User: What is the target, and where does the nanobody sit on it?
Target sequence: MEEPISAEHSELMTLLYTAEQESHDNSGVIKEVASVFSGHADREEETLVPVLGFMKEWFSGSKQVDVSFLKAKANEFRLEVGTMINEHAQILKLFDEMSTGGEKDACLLSNLRKFMKRHSVIEEYYFYPMATYACKIIDGL
Starting nanobody: QVQLVESGGGLVQVGGSLRLSCVVSGSISSENIMGWYRQAPGKRREMVADILSNGITKYAGSVKGRFTISRDNAKKTSYLQMNNVKPEDTGVYYCRLWSNGLYWGQGTQVTVSS

Folding the sequences together gives this model.
């Protein structure tokens, strides 16, 4: 459940760093996207990922866990989720500011925007609600 | 299980040089990002450098031109060459790996003495 999130973060960061190096017209805006996304991904790795990892174990019937750790992560997620949603909007707005003409990597930039949007939508419509539900379960531990 | 072990920290004089190493053990994806982060007393942990599997590097502005990150993919090792060190470079240096998860080393102390 949570492993695809971390894999997508690594892949998106790789693509952003690569696009920054290769772009002649949008390097500055891509650098800003990479900066915002790096902080966003770090936040998710420290909050969303642990909370979703608990859900995987809980639904499999496994008995774990460091309850104190999970309660701290649940609290952190609740405090950060609004910021993470705003970061998605900021990143997509930055993509809309990019020049579309003359780039060797126009296809790469278009695909990167689509990947980022899909990543954001999946998180906002599925993973963040699932993590919010997980926080309720963790509270009762 | 993935583990990261830093080495090479210690005391270094202003203007001197120090080389940090980070060895990754365990199974990791071939595409990954290795990095170095640091934390000074009373400050937030900050990015120092990242290096991709394909060799693309990124540096914090405060260290660009003085520090060099490199990696040996066969040894699963990253290196941070710190040249012309300054007092503000003092802190705990953490190795970071972004692969199929995000992993941190335990940290190694670097102290720049005048």
């Amino acid at each position: 459940m949570e492993e695809p999130i971390s894999a997508e973060h690594s892949e998106l960061m790789t693509l952003l760093y690569t696009a920054e190096q290769e772009s002649h017209d949008n390097s500055g805006v891509i650098k800003e996207v990479a900066s915002v996304f790096s902080g966003h991904a770090d936040r998710e790795e420290e909050t969303l990922v642990p909370v979703l990892g608990f859900m995987k174990e809980w639904f499999s019937g496994s008995k774990q866990v460091d309850v104190s750790f999970l309660k701290a992560k649940a609290n952190e997620f609740r405090l950060e989720v609004g910021t993470m949603i705003n970061e998605h909007a900021q990143i997509l707005k930055l993509f809309d500011e990019m020049s579309t003409g003359g780039e060797k990597d126009a296809c790469l930039l278009s695909n990167l925007r689509k990947f980022m949007k899909r990543h954001s939508v999946i998180e906002e419509y599925y993973f963040y609600p699932m993590a919010t539900y997980a926080c309720k379960i963790i509270d009762g531990l | 299980q993935v583990q990261l072990v830093e080495s090479g920290g210690g005391l270094v004089q202003v203007g001197g040089s120090l080389r940090l190493s980070c060895v990754v053990s365990g199974s990791i994806s071939s595409e990954n990002i290795m990095g170095w982060y640091r934390q000074a007393p009373g400050k937030r942990r900050e990015m120092v450098a990242d290096i991709l599997s394909n060799g693309i590097t990124k540096y914090a502005g405060s260290v660009k031109g003085r520090f060099t990150i490199s990696r040996d993919n066969a040894k699963k090792t990253s290196y941070l060459q710190m040249n012309n060190v300054k007092p503000e470079d003092t802190g705990v240096y953490y190795c970071r790996l972004w692969s199929n998860g995000l992993y941190w080393g335990q940290g190694t102390q670097v102290t720049v003495s005048s």

Advisor: The target is a hemerythrin-like domain-containing protein from unclassified Thermoplasmatales, possibly one domain of it. The site is mostly helical, with both hydrophobic and acidic side chains.

Both chains are numbered sequentially, without an antibody scheme. The nanobody's Ile33 rests on target Met13, its CDR2 surrounds target Tyr17, and its CDR3 reaches target His9, Ser10, Asp42 and Glu45. All structures and binding outcomes here are computational estimates, and none has been measured. Each trial is compared with the reference, the best design so far.

User: What does Asn32Tyr do in CDR1?

Advisor: It is predicted to be harmless, with no real gain, so the reference stays. Asn32 only grazes target Ser10, and tyrosine finds no lasting partner. The binder's Trp98 adds a hydrogen bond to the backbone of target Ser6, without apparent benefit.

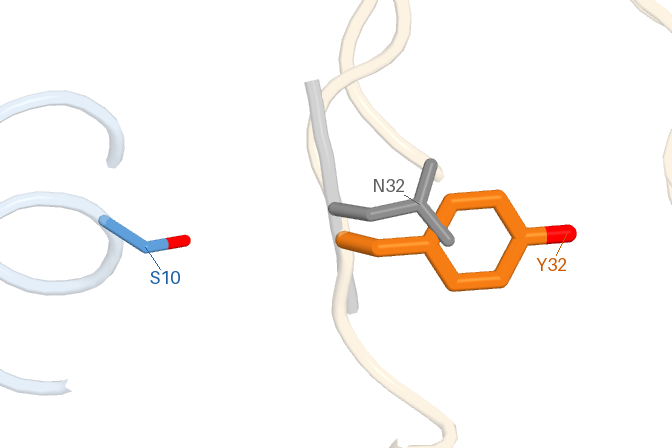
Asn32Tyr beside target Ser10, with the old side chain gray, the new one orange and target residues blue. Throughout, dashed lines are the polar contacts of just the one model drawn; a bond that most other predictions lack is treated as absent in the text.

User: And Ile33Thr + Leu52Phe, in CDR1 and CDR2?

Advisor: The calculation strongly disfavors the pair. In the reference, Ile33 packs against target Met13, and Leu52 against target Thr14 and Tyr17. The variant has no reliable docked structure. Added polarity at 33 or added bulk at 52 could be responsible.

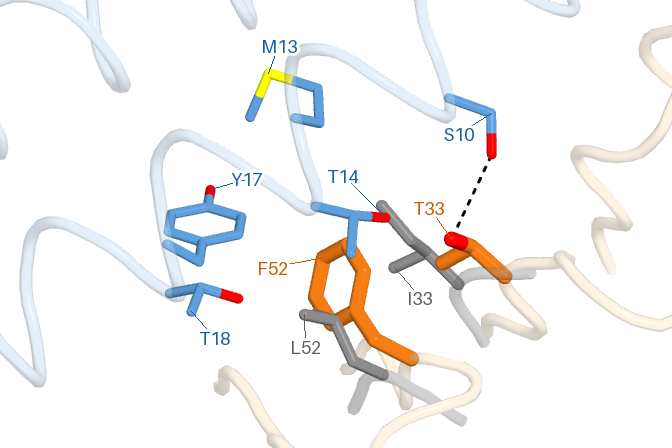
Ile33Thr + Leu52Phe with target Ser10, Met13, Thr14, Tyr17 and Thr18.

User: How does Ile33Met fare alone?

Advisor: It is expected to hurt badly, and again the binder cannot be placed with confidence. Methionine is hydrophobic but longer and unbranched, which suggests that isoleucine's shape matters beside target Met13.

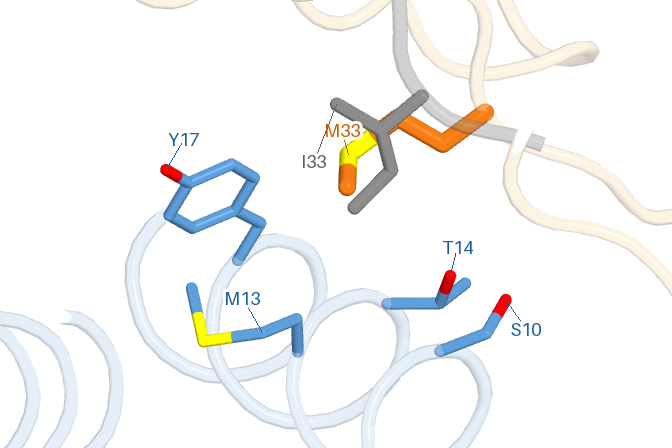
Ile33Met with target Ser10, Met13, Thr14 and Tyr17.

User: What about Ile33Thr + Ile56Val?

Advisor: This is far inferior by the score, with no trustworthy pose. The mutations trim side chains that lie against target Met13 (Ile33) and target Thr18 and Gln21 (Ile56). Every variant lacking Ile33 has fared poorly, though this trial cannot separate the two changes.

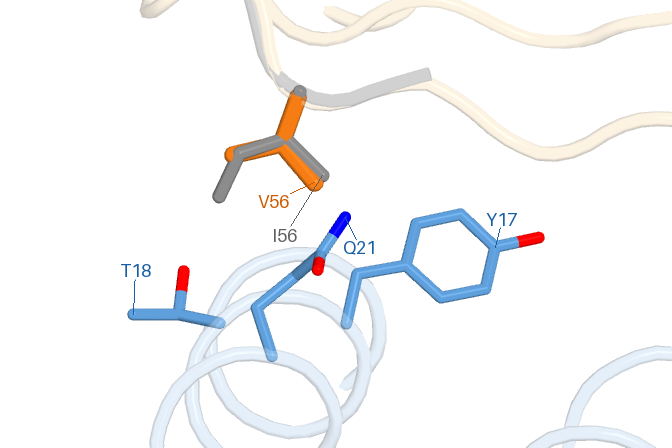
Ile56Val, laid onto the earlier design's pose, with target Tyr17, Thr18 and Gln21.

User: What happens with Leu97Arg in CDR3?

Advisor: It is predicted to stabilize the complex and becomes the reference. Neither side chain holds a steady contact with the target. Elsewhere, binder Asp50 now packs on target Tyr17, while binder Asn100 packs on target Glu2 and makes a backbone-to-backbone hydrogen bond with Glu3. The effect is probably indirect, perhaps through the loop's shape.

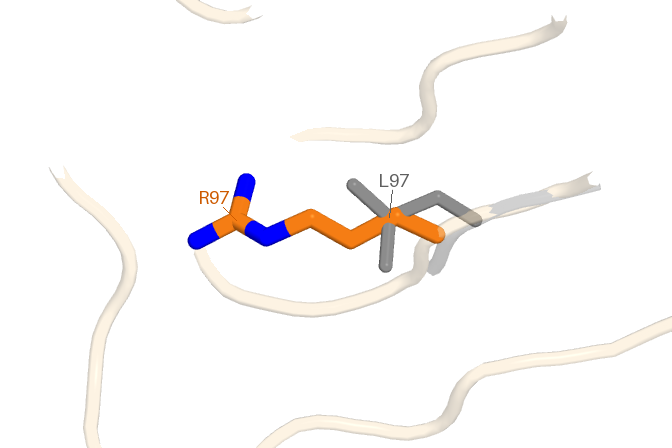
Leu97Arg, with no target residue close enough to draw.

User: And Trp98Arg, next door?

Advisor: The calculation is essentially indifferent, so Trp98 stays. Tryptophan packs against target His9, Ser10, Met13 and Ala41 and hydrogen-bonds to Ser10 and Glu45. Arginine keeps the Ser10 packing and forms salt bridges with Asp42 and Glu45. Binder Leu102 gains a backbone hydrogen bond to Glu45, while Asn100 loses its bond to Glu3. Charge pairing seems to offset the lost packing.

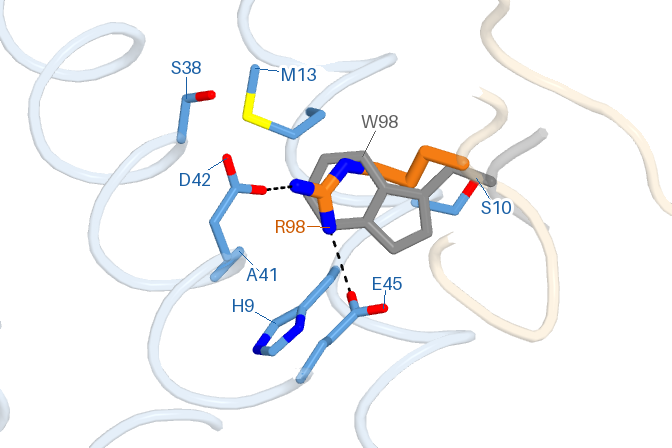
Trp98Arg with target His9, Ser10, Met13, Ala41, Asp42 and Glu45.

User: How about Tyr103Asp, later in CDR3?

Advisor: That is predicted to be harmful. Tyr103 brushes target Met1, whereas aspartate has no stable contact, and binder Asn100 lets go of target Glu2 and Glu3. A negative charge may sit poorly near this acidic terminus.

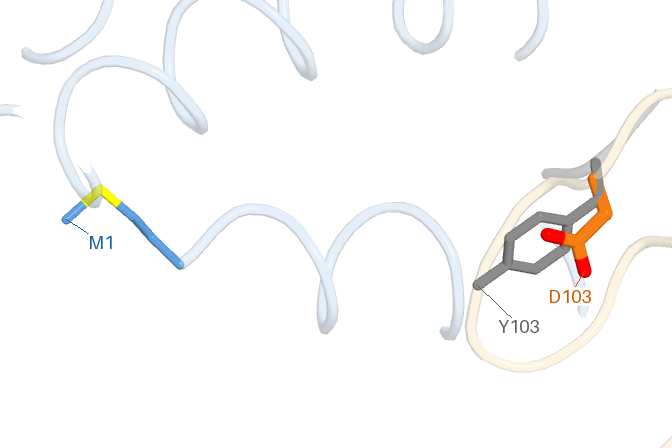
Tyr103Asp with target Met1.

User: What comes of Lys58Gly + Leu102Arg, in CDR2 and CDR3?

Advisor: The pair is favored by the calculation and carried forward. Gly58 gives up lysine's salt bridge with target Glu20 and most of its packing on Tyr17. Arg102 keeps leucine's packing on target Glu45 and adds salt bridges to Asp42 and Glu45.

Binder Arg96 loses its bridge to Asp42, but framework Tyr37 now packs and hydrogen-bonds there, and Ile33 gains target Ser10. Arginine plausibly suits this acidic patch, though either mutation could contribute.

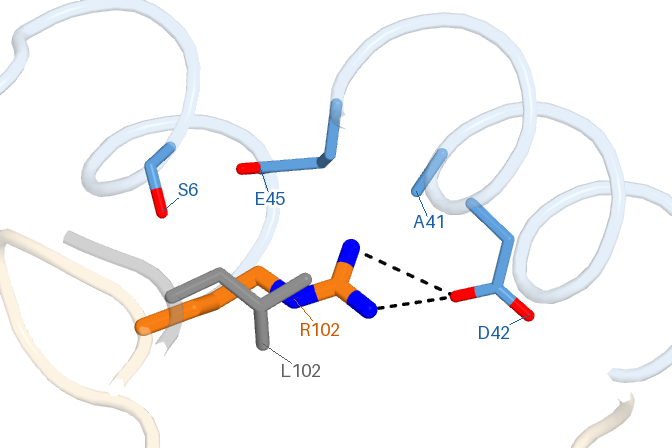
Leu102Arg with target Ser6, Ala41, Asp42 and Glu45.

User: What does Asn100Phe do in CDR3?

Advisor: It is predicted to destabilize the complex severely. Asn100 packs on target Glu2 and bonds to the Glu3 backbone, while phenylalanine just skims Glu3. Binder Trp98 loses its hydrogen bonds to target Ser6, and Ile56 leaves target Gln21. New contacts from binder Arg96 to target Asp42 and binder Trp104 to target Glu46 do not compensate. The ring may unseat the loop.

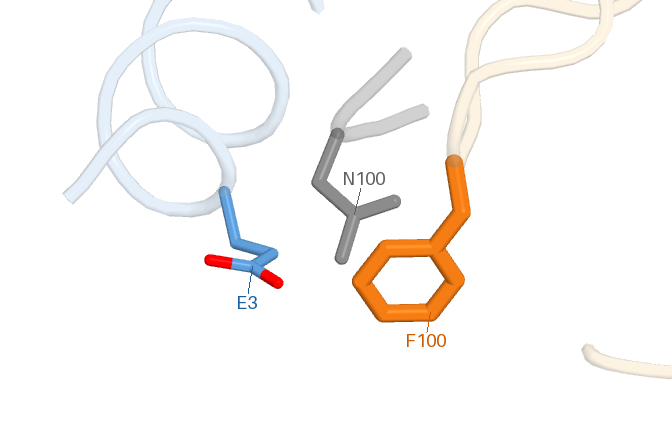
Asn100Phe with target Glu3, the old binder laid onto the new pose.

User: And Ser53Asp in CDR2?

Advisor: It is inferior by the score. Neither residue engages the target consistently, and the only addition is a salt bridge from binder Arg45 to target Glu46. The contacts do not explain the decline.

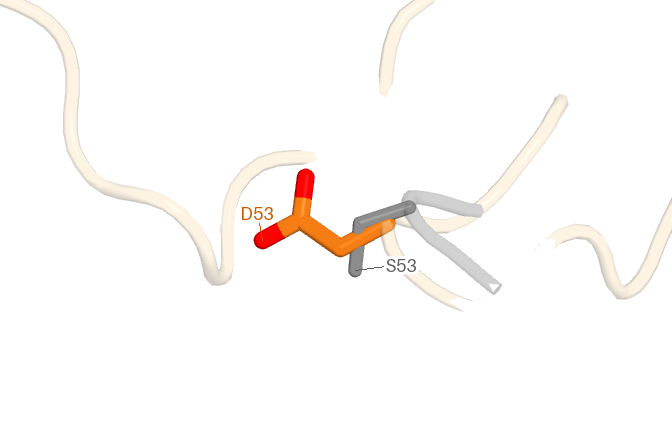
Ser53Asp, with no target residue within drawing range.

User: What about Leu52Tyr + Gly101Gln, in CDR2 and CDR3?

Advisor: Together they are expected to hurt greatly, and no dependable pose emerges. In the reference, Leu52 fits against target Thr14 and Tyr17, and Gly101 lightly touches target Ser6. An aromatic ring at 52 may be too large, but both aromatic variants carry a second mutation.

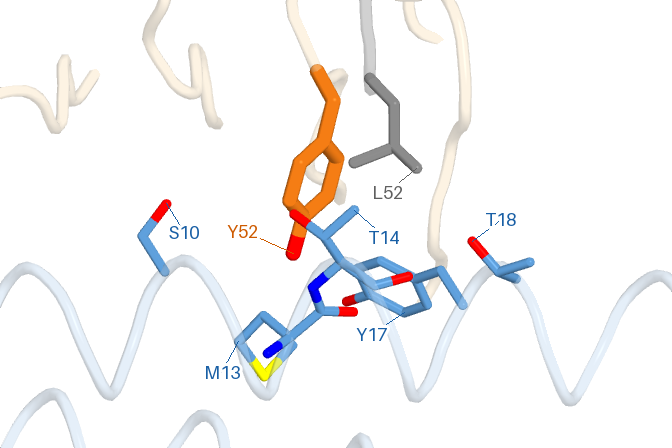
Leu52Tyr with target Ser10, Met13, Thr14, Tyr17 and Thr18.

User: How does Ser99Leu fare in CDR3?

Advisor: The calculation disfavors it. Ser99's backbone hydrogen bond to target Ser10 disappears, as do Trp98's bonds to target Ser6, although binder Arg96 regains its salt bridge with Asp42. The bulkier side chain probably shifts the loop.

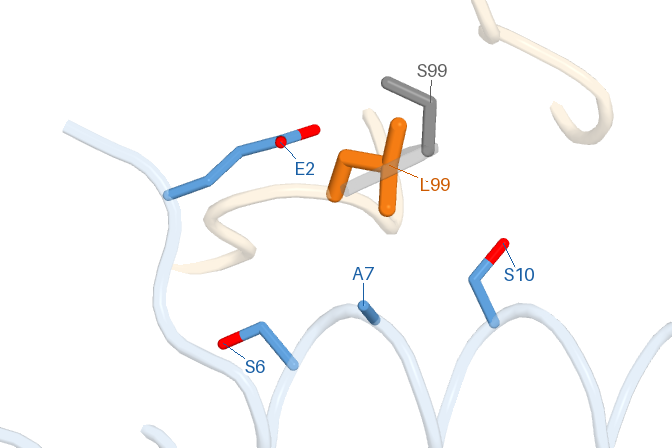
Ser99Leu with target Glu2, Ser6, Ala7 and Ser10.

User: And Gly101Asn?

Advisor: It is predicted to be neutral, so Gly101 remains. Asparagine trades glycine's faint contact with target Ser6 for a hydrogen bond to the Met1 backbone. A bond to a probably mobile chain end may be worth little.

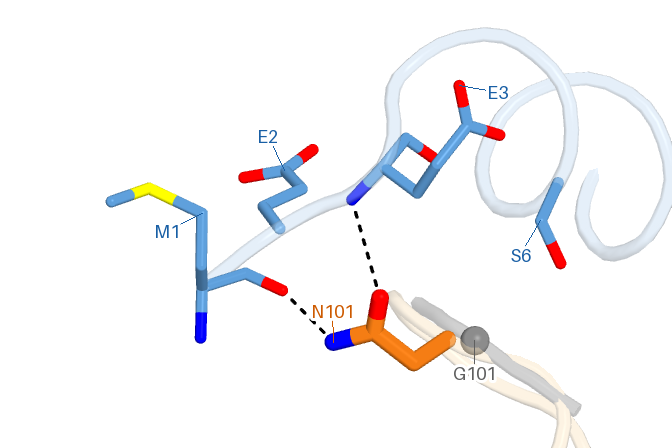
Gly101Asn with target Met1, Glu2, Glu3 and Ser6.

User: What does Ile56Val do by itself?

Advisor: It is expected to hurt. Ile56 spans target Tyr17, Thr18 and Gln21, but valine reaches only Tyr17, and binder Tyr37 loses its hydrogen bond to target Asp42. Even one carbon seems to matter for covering this helix face.

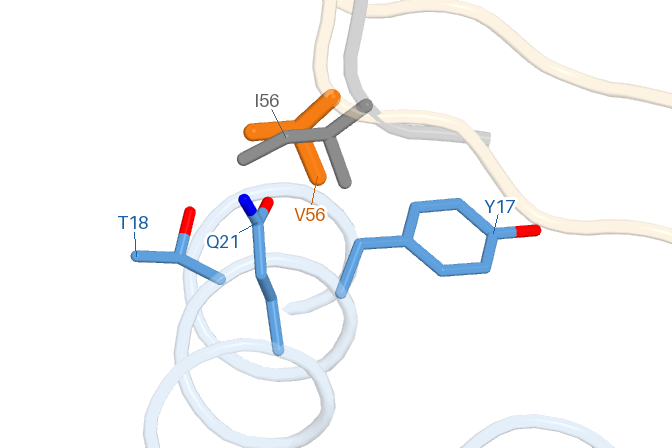
Ile56Val with target Tyr17, Thr18 and Gln21.

User: And Ile56Phe + Tyr59His, both in CDR2?

Advisor: The calculation disfavors them heavily. Phe56 keeps target Thr18 and Gln21 but misses Tyr17, and His59, like tyrosine, only skirts target Lys31. Poor fit at 56 is a reasonable suspect, although the histidine may share the blame.

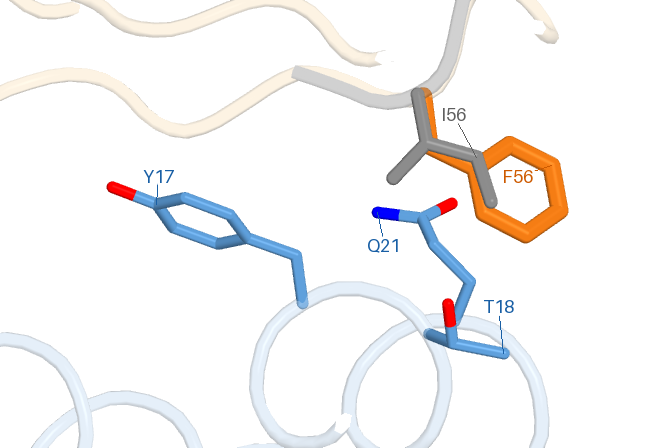
Ile56Phe with target Tyr17, Thr18 and Gln21.

User: What happens with Arg102Ile?

Advisor: A large destabilization is predicted. Isoleucine still packs on target Glu45 but cannot make arginine's salt bridges with Asp42 and Glu45. Hydrogen bonds from binder Tyr37 to Asp42 and Trp98 to Ser6 also vanish, and new bridges from binder Arg45 to target Asp42 and Glu46 do not rescue it. This single change supports the value of positive charge at 102.

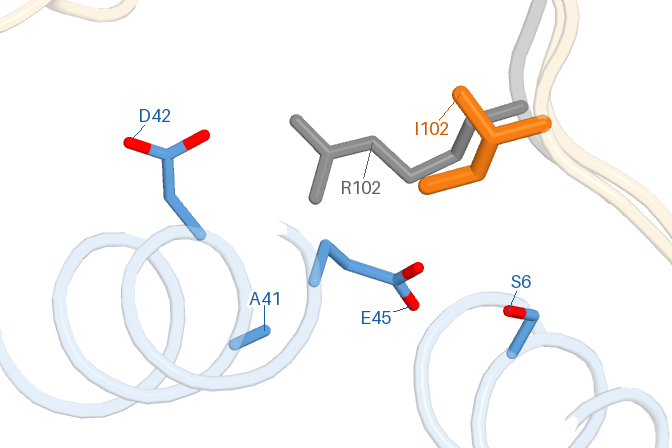
Arg102Ile with target Ser6, Ala41, Asp42 and Glu45.

User: How about Tyr59Asp?

Advisor: It is predicted to be helpful and becomes the reference. Where tyrosine hardly meets target Lys31, aspartate forms a salt bridge and a backbone hydrogen bond with it. A negative charge appears to supply what neither tyrosine nor histidine offers this lysine.

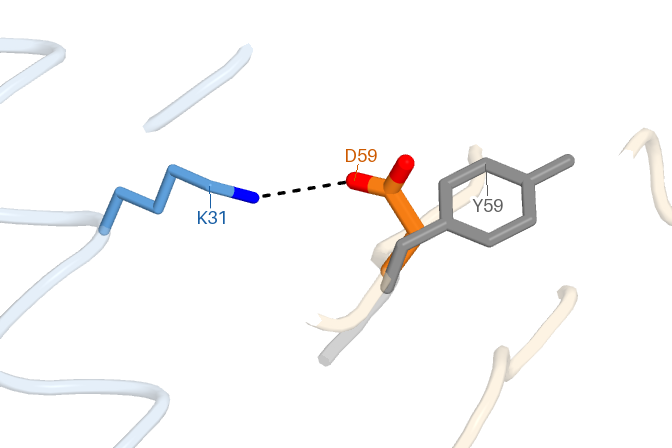
Tyr59Asp with target Lys31.

User: And Asn32Tyr + Ser53Asp?

Advisor: The pair is about level by the score, and the reference stands. Neither position holds onto the target, before or after. The earlier penalty for Ser53Asp is not evident, so it may depend on the surrounding sequence.

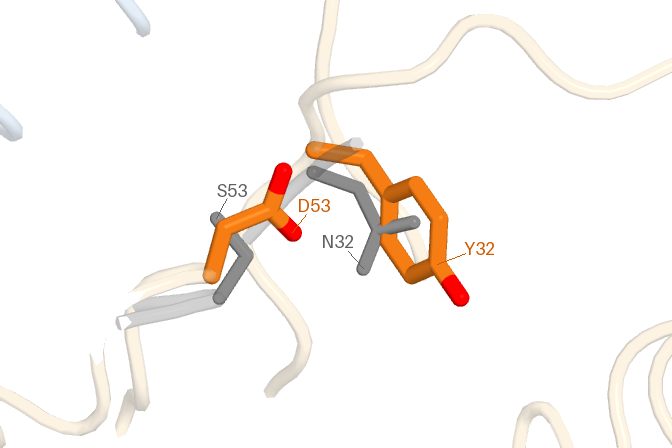
Asn32Tyr + Ser53Asp, with no target residue near enough to show.

User: Which design comes out best overall?

Advisor: It carries Lys58Gly + Tyr59Asp + Leu97Arg + Leu102Arg. It is far superior to the start by the score, and its interface is predicted with confidence.
Final sequence: QVQLVESGGGLVQVGGSLRLSCVVSGSISSENIMGWYRQAPGKRREMVADILSNGITGDAGSVKGRFTISRDNAKKTSYLQMNNVKPEDTGVYYCRRWSNGRYWGQGTQVTVSS

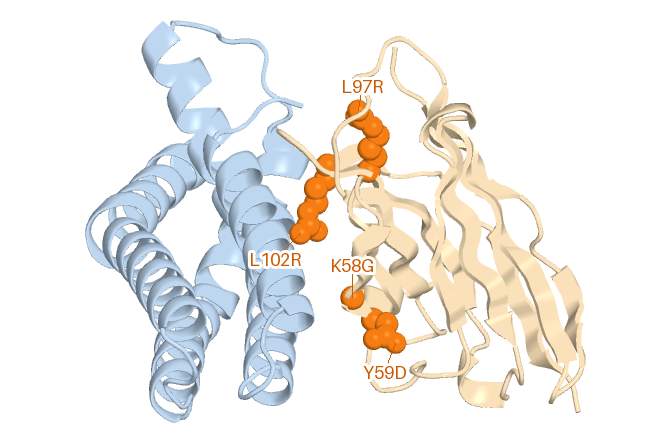
The final complex, with the target pale blue, the binder pale orange and side chains that differ from the start as orange spheres.

User: What does this target want from a binder?

Advisor: The predictions favor closely fitted aliphatic side chains along the target's first helix: Ile33 by Ser10, Leu52 on Thr14 and Tyr17, and Ile56 across Tyr17, Thr18 and Gln21. Binder Asp50 adds a hydrogen bond to Tyr17. Trp98 covers target His9, Ser10, Met13 and Ala41, though arginine there fares similarly.

They also favor complementary charges, with binder Arg102 at target Asp42 and Glu45, supported by Tyr37, and binder Asp59 at target Lys31. Small polar residues at 99 and 100, together with Tyr103 and the indirectly acting Arg97, appear to keep CDR3 seated by the target's N-terminus. Binder Arg44 remains near target Arg43, a possible repulsion left untested.

The calculations argue against replacing Ile33, shrinking Ile56, putting bulky hydrophobic residues at 99 or 100, removing the charge at 102 or adding an acid at 103. Aromatics at 52 and 56 also look risky, although that evidence comes only from paired mutations.